The target is a DUF86 domain-containing protein from Rhizobium.

Target sequence: MARDIQLIFDDILGMIDFIEETVAGRSREKVMMDLLTELGLQRAIEIVSEASRHIPEDLKRLTPEIEWQAIRAIGNILRHEYHRIADEIIWDTIIGDVAGLRSAIHKMRAQTKAA

Starting binder sequence: SDEELKELIEKLIRLIKIFIMLVILYIDVVNNDEDADEDDIEDILYLIGYYKSKIKNAIKEIKSV

Modelled complex:
Amino acid sequence: MARDIQLIFDDILGMIDFIEETVAGRSREKVMMDLLTELGLQRAIEIVSEASRHIPEDLKRLTPEIEWQAIRAIGNILRHEYHRIADEIIWDTIIGDVAGLRSAIHKMRAQTKAA
Amino acid sequence: SDEELKELIEKLIRLIKIFIMLVILYIDVVNNDEDADEDDIEDILYLIGYYKSKIKNAIKEIKSV
Repeated sequence: MARDIQLIFDDILGMIDFIEETVAGRSREKVMMDLLTELGLQRAIEIVSEASRHIPEDLKRLTPEIEWQAIRAIGNILRHEYHRIADEIIWDTIIGDVAGLRSAIHKMRAQTKAA
Repeated sequence: SDEELKELIEKLIRLIKIFIMLVILYIDVVNNDEDADEDDIEDILYLIGYYKSKIKNAIKEIKSV
């Protein structure tokens, strides 16, 4: 817990910014056909997943709309390079989960500053 | 609207594809991946259930249009 939780939040938000900027205004095909872009998005999601493992359970309970175990599992699948499924999960995570995760981090940050 | 319904159907198809690919991955990992451990298998199983729930919700959304 004495790990700087604000640095964890900064890492997650920075990766969310990277993801959103990378995909902004682009089709899935344009984004995922470029190997450098695909690898960068995969790594960004892995970083988010790893950082989220350090978030205290008390804070995770403030954001029940986020399936935190799914985020951990997604990162683990991607880290093991099960490439056949990776692009489908990467894209689904980007379009379905990233904005909600941003909102959840801001909620948790507000709580940690109030405490 | 026709556009809203189209987007929901595309979402459902994507979710079904992911679900099927996870099931295939599970079978492959359990039978063939000597490096996979219990945590890997547990995570694949969790995601299968997670995407099953997303499919169920997507069907409800389509029915509500």

All structures and binding effects described here are model predictions, and experiments might show something different.

## Design 1

With V29D, D43Y and Y46T, the modelled interaction became much weaker. In the parent, V29 touched target Y82, D43 made a salt bridge to target R72 and a hydrogen bond to N76, and Y46 hydrogen-bonded to target E67 while covering Q69 and A70. The variant had no reliable placement, so the loss could not be traced to any one site.

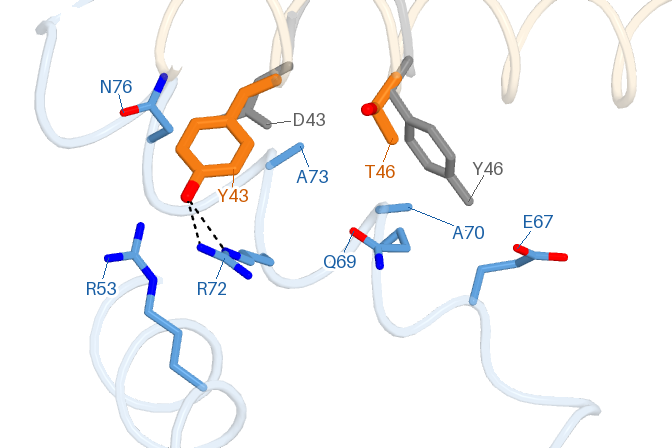
D43Y and Y46T near target E67, Q69, A70, R72 and N76, with old side chains in gray, new ones in orange and target residues in blue. In every panel, a dashed line is a polar contact in that particular model; the discussion ignores those that don't recur across predictions.

## Design 2

K17L, L25I and L47K together were predicted to be very harmful. Binder K17 had paired with target E88, L25 had rested against target Y82, and L47 had occupied a nonpolar patch formed by target A70, A73, I74 and I77. No dependable complex emerged. Removing a salt bridge and putting a charge on that patch were both plausible costs.

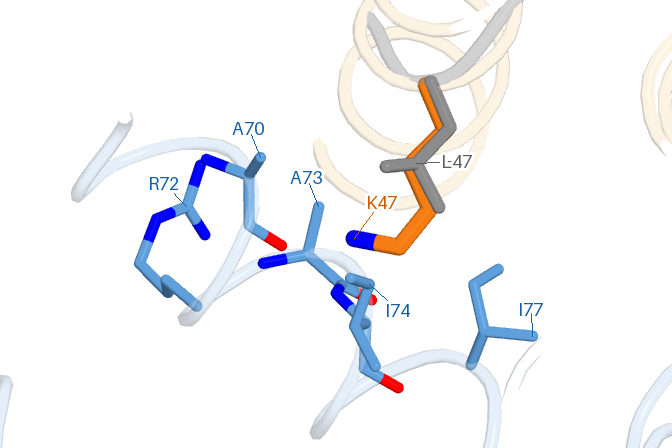
L47K, with the variant laid onto the parent's pose, beside target A70, A73, I74 and I77.

## Design 3

The single substitution I18F made the modelled interface deteriorate sharply. On the binder's first helix, I18 had fitted against target E88, I89 and D92. Phenylalanine kept the position hydrophobic, yet the binding mode became uncertain, suggesting that shape mattered here.

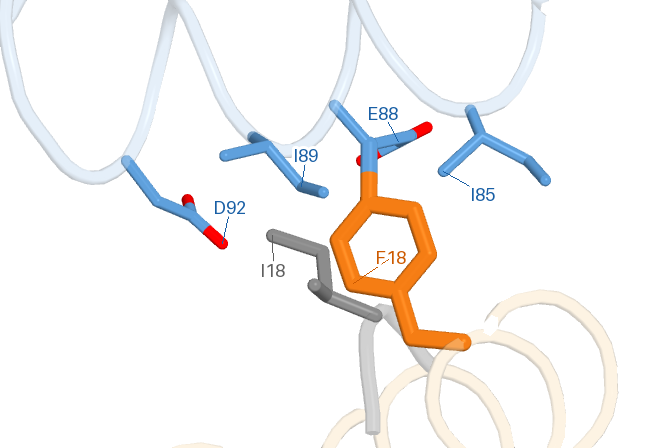
I18F beside target I85, E88, I89 and D92.

## Design 4

A design carrying I18Q, L22Q and D40E was predicted to bind far worse. Binder I18 and L22 had covered target I89 and I85, while D40 had hydrogen-bonded to target N76 and H80. The variant's position was unresolved. Polar amides probably suited the target's isoleucines poorly, although the longer acid at position 40 may also have contributed.

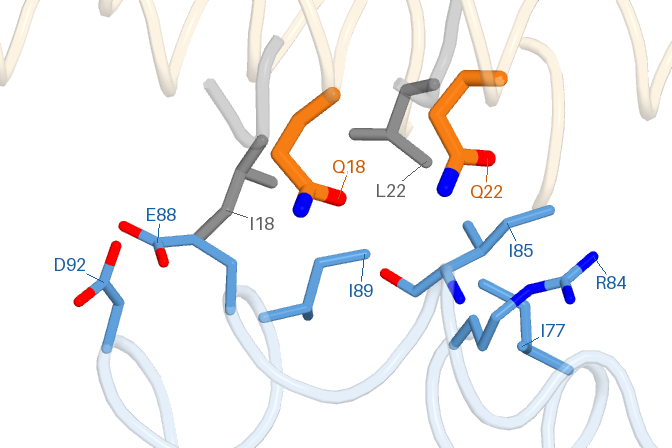
I18Q and L22Q near target I85, E88, I89 and D92.

## Design 5

Combining I18F with L22Y weakened the modelled interaction. Aromatic rings replaced the aliphatic side chains that had met target I89 and I85, and the model could not settle on an arrangement. The decline was smaller than with I18F alone, for reasons the contacts did not reveal.

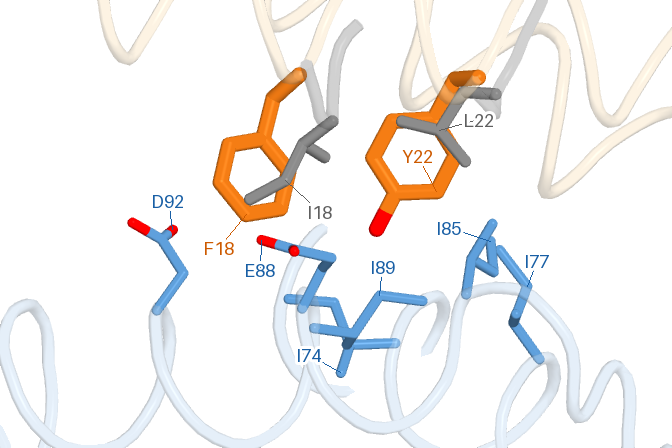
I18F and L22Y near target I77, I85, I89 and D92.

## Design 6

The modelled interface deteriorated greatly with M21L and L47S, and its geometry became unreliable. Binder M21 had lain across target R84, I85 and E88. Leucine preserved its nonpolar character, whereas serine at position 47 offered little to cover target A70, A73, I74 and I77. L47S was the likelier cause, but it was not tested alone.

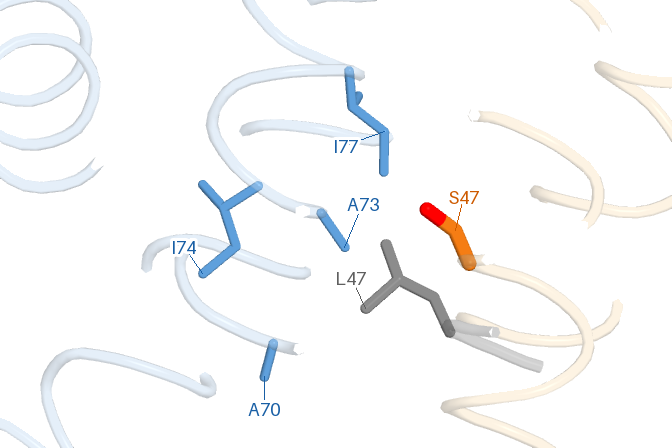
L47S facing target A70, A73, I74 and I77.

## Design 7

D43H and L47I, both on the second helix, were predicted to be harmful as a pair. Histidine removed the negative charge that had faced target R72, and isoleucine moved the side-chain branch closer to the backbone beside the target's nonpolar patch. With no trustworthy complex to inspect, either remained a possible explanation.

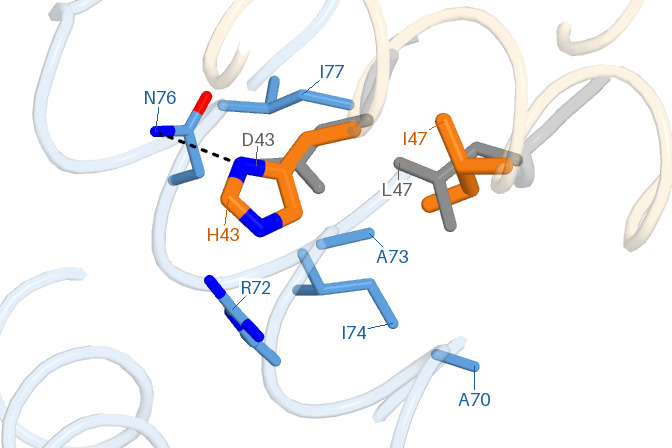
D43H and L47I near target R72, A73, I74, N76 and I77.

## Design 8

With R14E and L47F, the design was predicted to bind much worse and could not be placed reliably. Binder R14 had formed a salt bridge with target D92 and touched I95, so glutamate may have introduced repulsion. The phenylalanine ring may also have fitted poorly where leucine had met target A70, A73, I74 and I77.

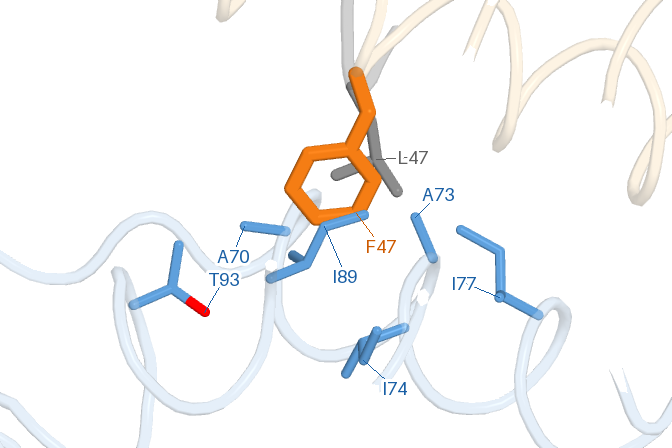
L47F near target A70, A73, I74, I77 and I89.

## Design 9

The modelled interaction grew weaker after I18W and D40H. Tryptophan brought considerable bulk to the site against target E88, I89 and D92, and histidine replaced the carboxylate that had hydrogen-bonded to target N76 and H80. The resulting pose was doubtful, though the outcome was consistent with position 18 preferring isoleucine's shape.

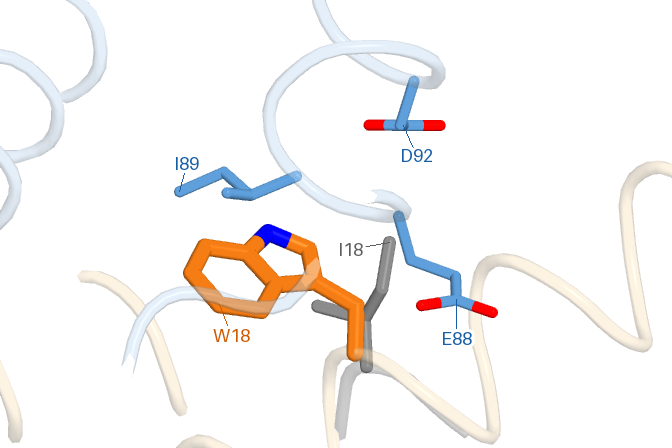
I18W beside target E88, I89 and D92.

## Design 10

K17R was predicted to be harmless but brought no clear gain. Arginine reproduced both lysine's close contact and its salt bridge with target E88, suggesting that either long, positive side chain would serve. Elsewhere, binder R14 lost touch with target I95. The parent was retained.

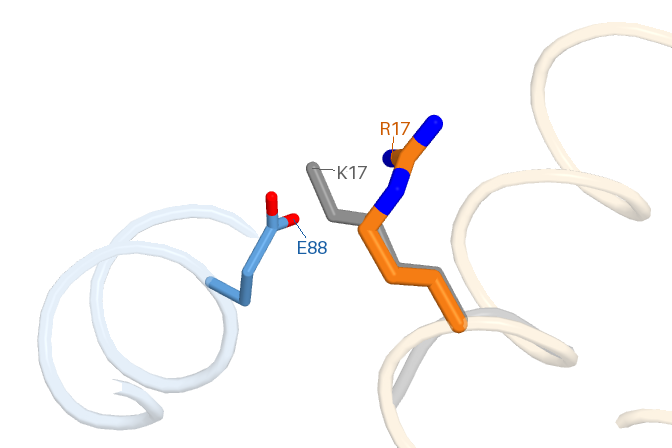
K17R beside target E88.

## Design 11

I24L left the modelled interface essentially unchanged. Binder I24 had only grazed target R84, and leucine made no persistent contact. Exchanging one nonpolar side chain for another apparently offered the arginine nothing, and the substitution was not kept.

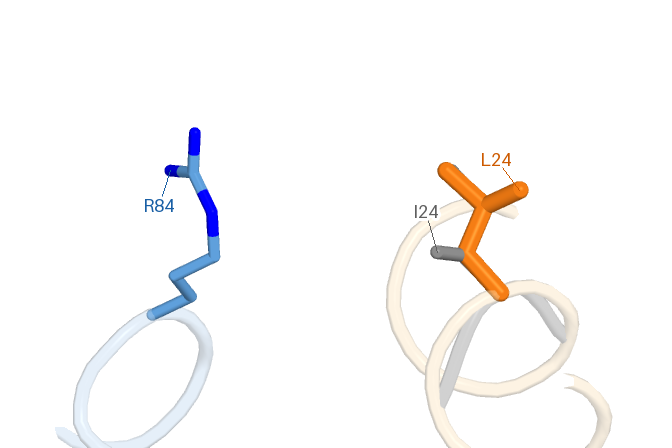
I24L near target R84.

## Design 12

D33E, D43A and Y51F gave a design predicted to bind worse, with an uncertain orientation. The binder's loop residue D33 had only brushed target Y82. The other substitutions removed working polar groups: the carboxylate of D43, which had engaged target R72 and N76, and the hydroxyl of Y51, which had hydrogen-bonded to target D92. Their separate costs could not be distinguished.

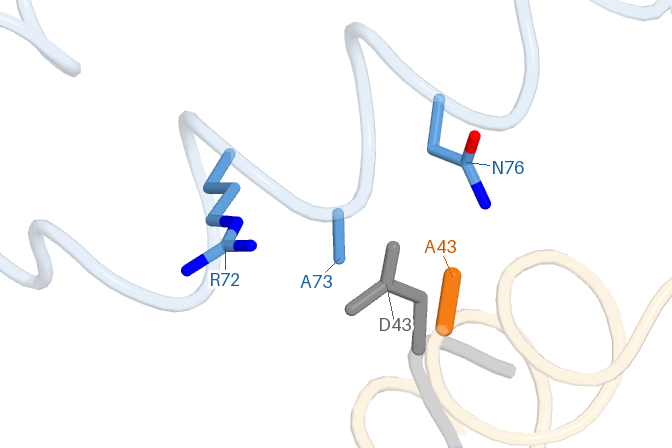
D43A near target R72, A73 and N76.

## Design 13

On its own, I18S made the modelled interaction far weaker and left no well-defined complex. Serine was probably too small and polar to replace isoleucine against target E88, I89 and D92. Since phenylalanine had also done poorly alone, the site appeared to need a nonpolar side chain of moderate size.

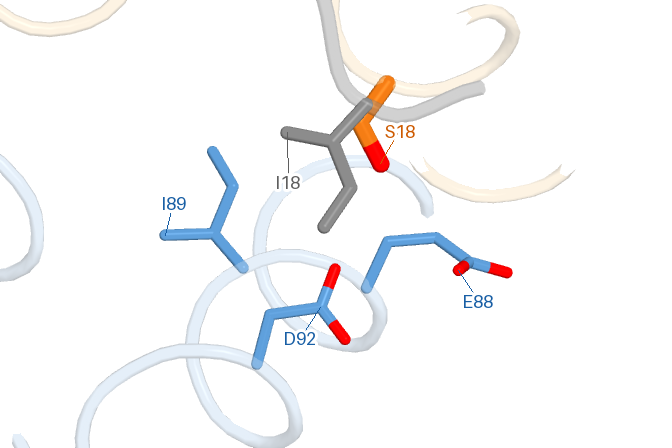
I18S facing target E88, I89 and D92.

## Design 14

The modelled interaction was about as strong with D28Q as without it. Binder D28 had made only marginal contact with target R84, and glutamine found no lasting partner. Binder V29 also lost its contact with target Y82, at no evident cost. The starting design remained the parent.

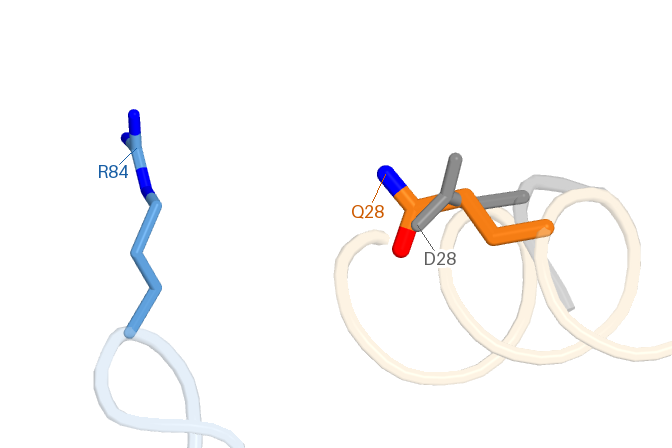
D28Q near target R84.

## Design 15

With I24E, the modelled interface improved. Where isoleucine had scarcely reached target R84, glutamate formed a salt bridge with it. Charge pairing probably explained the gain, since leucine here had made no difference. Meanwhile, binder R14 lost its contacts with target D92 and I95, and binder M21 no longer touched target E88, so these seemed dispensable. This design became the parent.

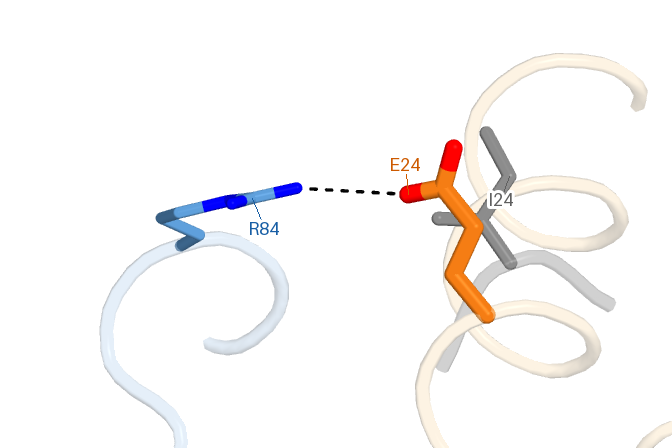
I24E beside target R84.

## Design 16

Adding D43N and L47F was predicted to be very harmful. Binder N43 still touched target N76 but lost the hydrogen bond to it, the salt bridge to R72 and the contact with A73. F47 kept target A70, A73 and I74 but reached I89 in place of I77. Binder I44 also left target I77, although V29 regained target Y82. The ring may have disturbed the fit around I77, but its effect was not isolated.

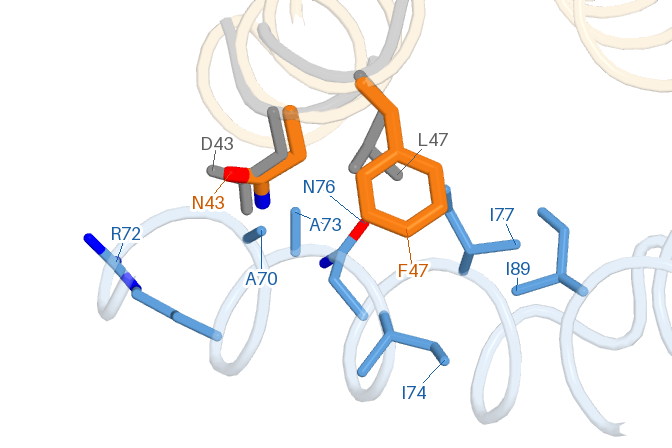
L47F and D43N among target A70, R72, A73, I74, N76, I77 and I89.

## Design 17

V23K and D43S strengthened the modelled interaction. Binder position 23 made no sustained target contact before or after. Serine at 43 gave up the salt bridge to target R72 but kept the contact with A73, and both nestled against N76 and hydrogen-bonded to it. Binder V29 again touched target Y82.

A compact hydrogen-bonding group therefore seemed sufficient at position 43, even without a charge. The contacts did not establish which substitution produced the gain, and both passed into the new parent.

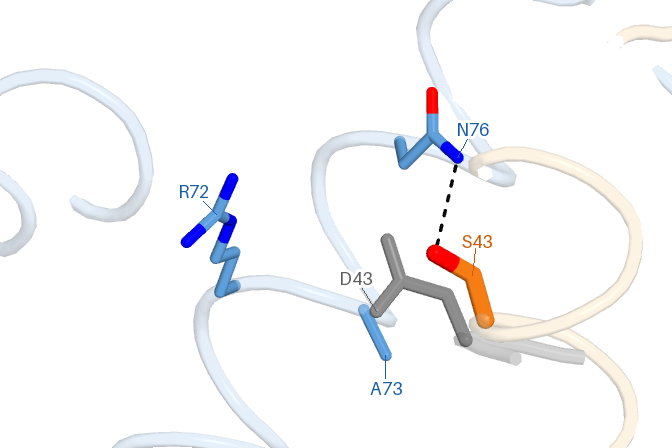
D43S beside target R72, A73 and N76.

## Design 18

With S43M, L47Y and K54R, the modelled interface deteriorated. Binder M43 touched target R72, A73 and N76 but could not keep serine's hydrogen bond. Y47 retained leucine's contacts, reached target I89 and hydrogen-bonded to the backbone of target A70. R54 preserved the salt bridge to target D92.

Elsewhere, binder D33 gained a hydrogen bond to target Y82, but E24 lost its salt bridge to target R84, I44 left target I77, and K17 sat less closely against target E88. The larger side chains may have gained local contacts at the expense of the overall fit.

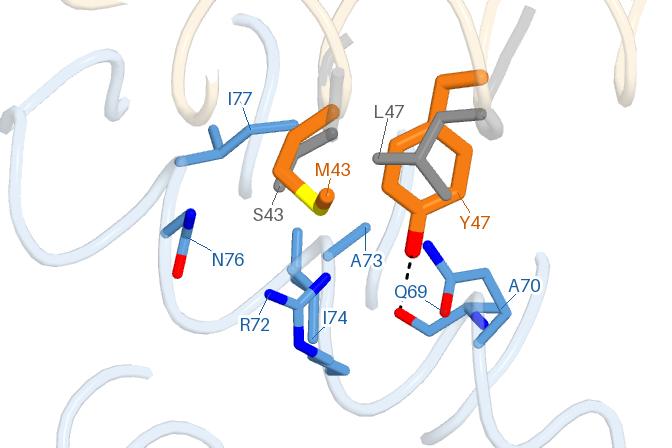
L47Y and S43M among target A70, R72, A73, I74, N76 and I77.

## Design 19

M21L, D37T and D39E were together predicted to be helpful. Binder L21 kept methionine's contact with target I85 but not with R84, and loop position 37 had no regular partner in either form. Binder D39 had made a backbone hydrogen bond to target N76, whereas the longer E39 formed salt bridges with target R53 and R72. Binder D33 also gained a hydrogen bond to target Y82.

The new charge pairing was the most plausible source of the gain, although no variant isolated it. All three substitutions were kept, and the presence of M21L here added to the suspicion on L47S in design 6.

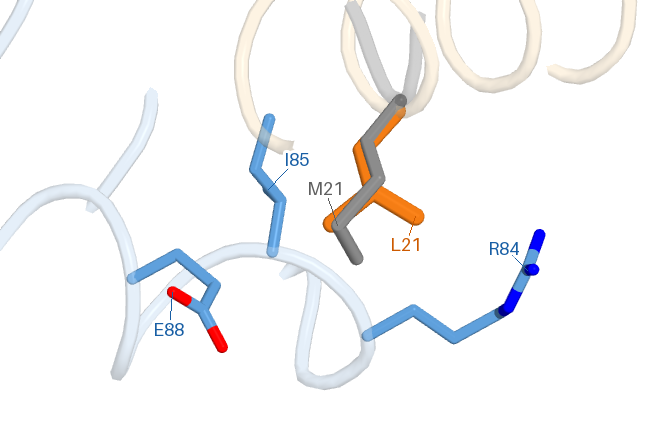
M21L near target R84, I85 and E88.

## The resulting binder

Design 19 was the best overall, carrying M21L, V23K, I24E, D37T, D39E and D43S. It was predicted to bind far better than the starting design, and its interface was modelled with confidence.

Final binder sequence: SDEELKELIEKLIRLIKIFILLKELYIDVVNNDEDATEEDIESILYLIGYYKSKIKNAIKEIKSV

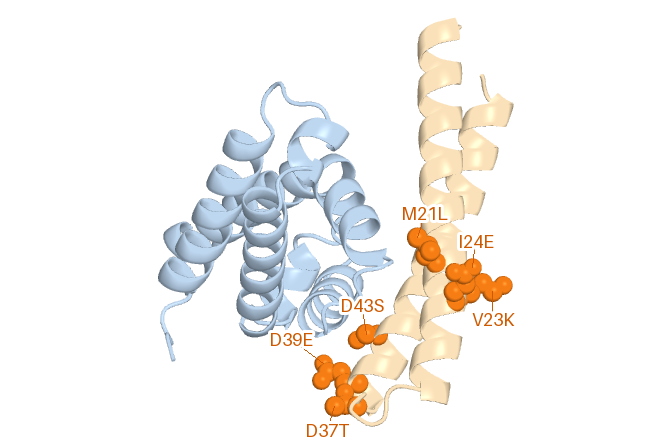
The whole final complex, with the target in pale blue, the binder in pale orange and side chains that differ from the start as orange spheres.

## What the target favored

The predictions favored an aliphatic centre. Binder I18 lay against target E88 and D92, L21 and L22 against target I85, I44 against target I77, and L47 across target A70, A73, I74 and I77. The evidence was clearest for I18, where a larger ring and a small polar group were each very harmful in the model. Every design that replaced L47 was also predicted to bind worse, though each carried other substitutions.

Around this centre, the predictions favored complementary charges: glutamate at binder position 24 for target R84, glutamate at 39 for target R53 and R72, lysine or arginine at 17 for target E88, and a positive side chain at 54 for target D92. Of the substitutions kept, only I24E was shown to help the modelled interface on its own.

Position 43 appeared to suit a small side chain that hydrogen-bonded to target N76, as serine and aspartate did. Other hydrogen bonds joined binder D33 to target Y82, D40 to target H80, Y46 to target E67 and Y51 to target D92. Binder L25 and V29 rested on target Y82, and Y50 on target E67 and A70. The individual worth of these contacts was not established.

The predictions argued against aromatic, polar or charged replacements at positions 18 and 47, and against bulk or a lost hydrogen bond at 43. They favored keeping the closely fitted centre and adding charge partners within reach of the target's arginines.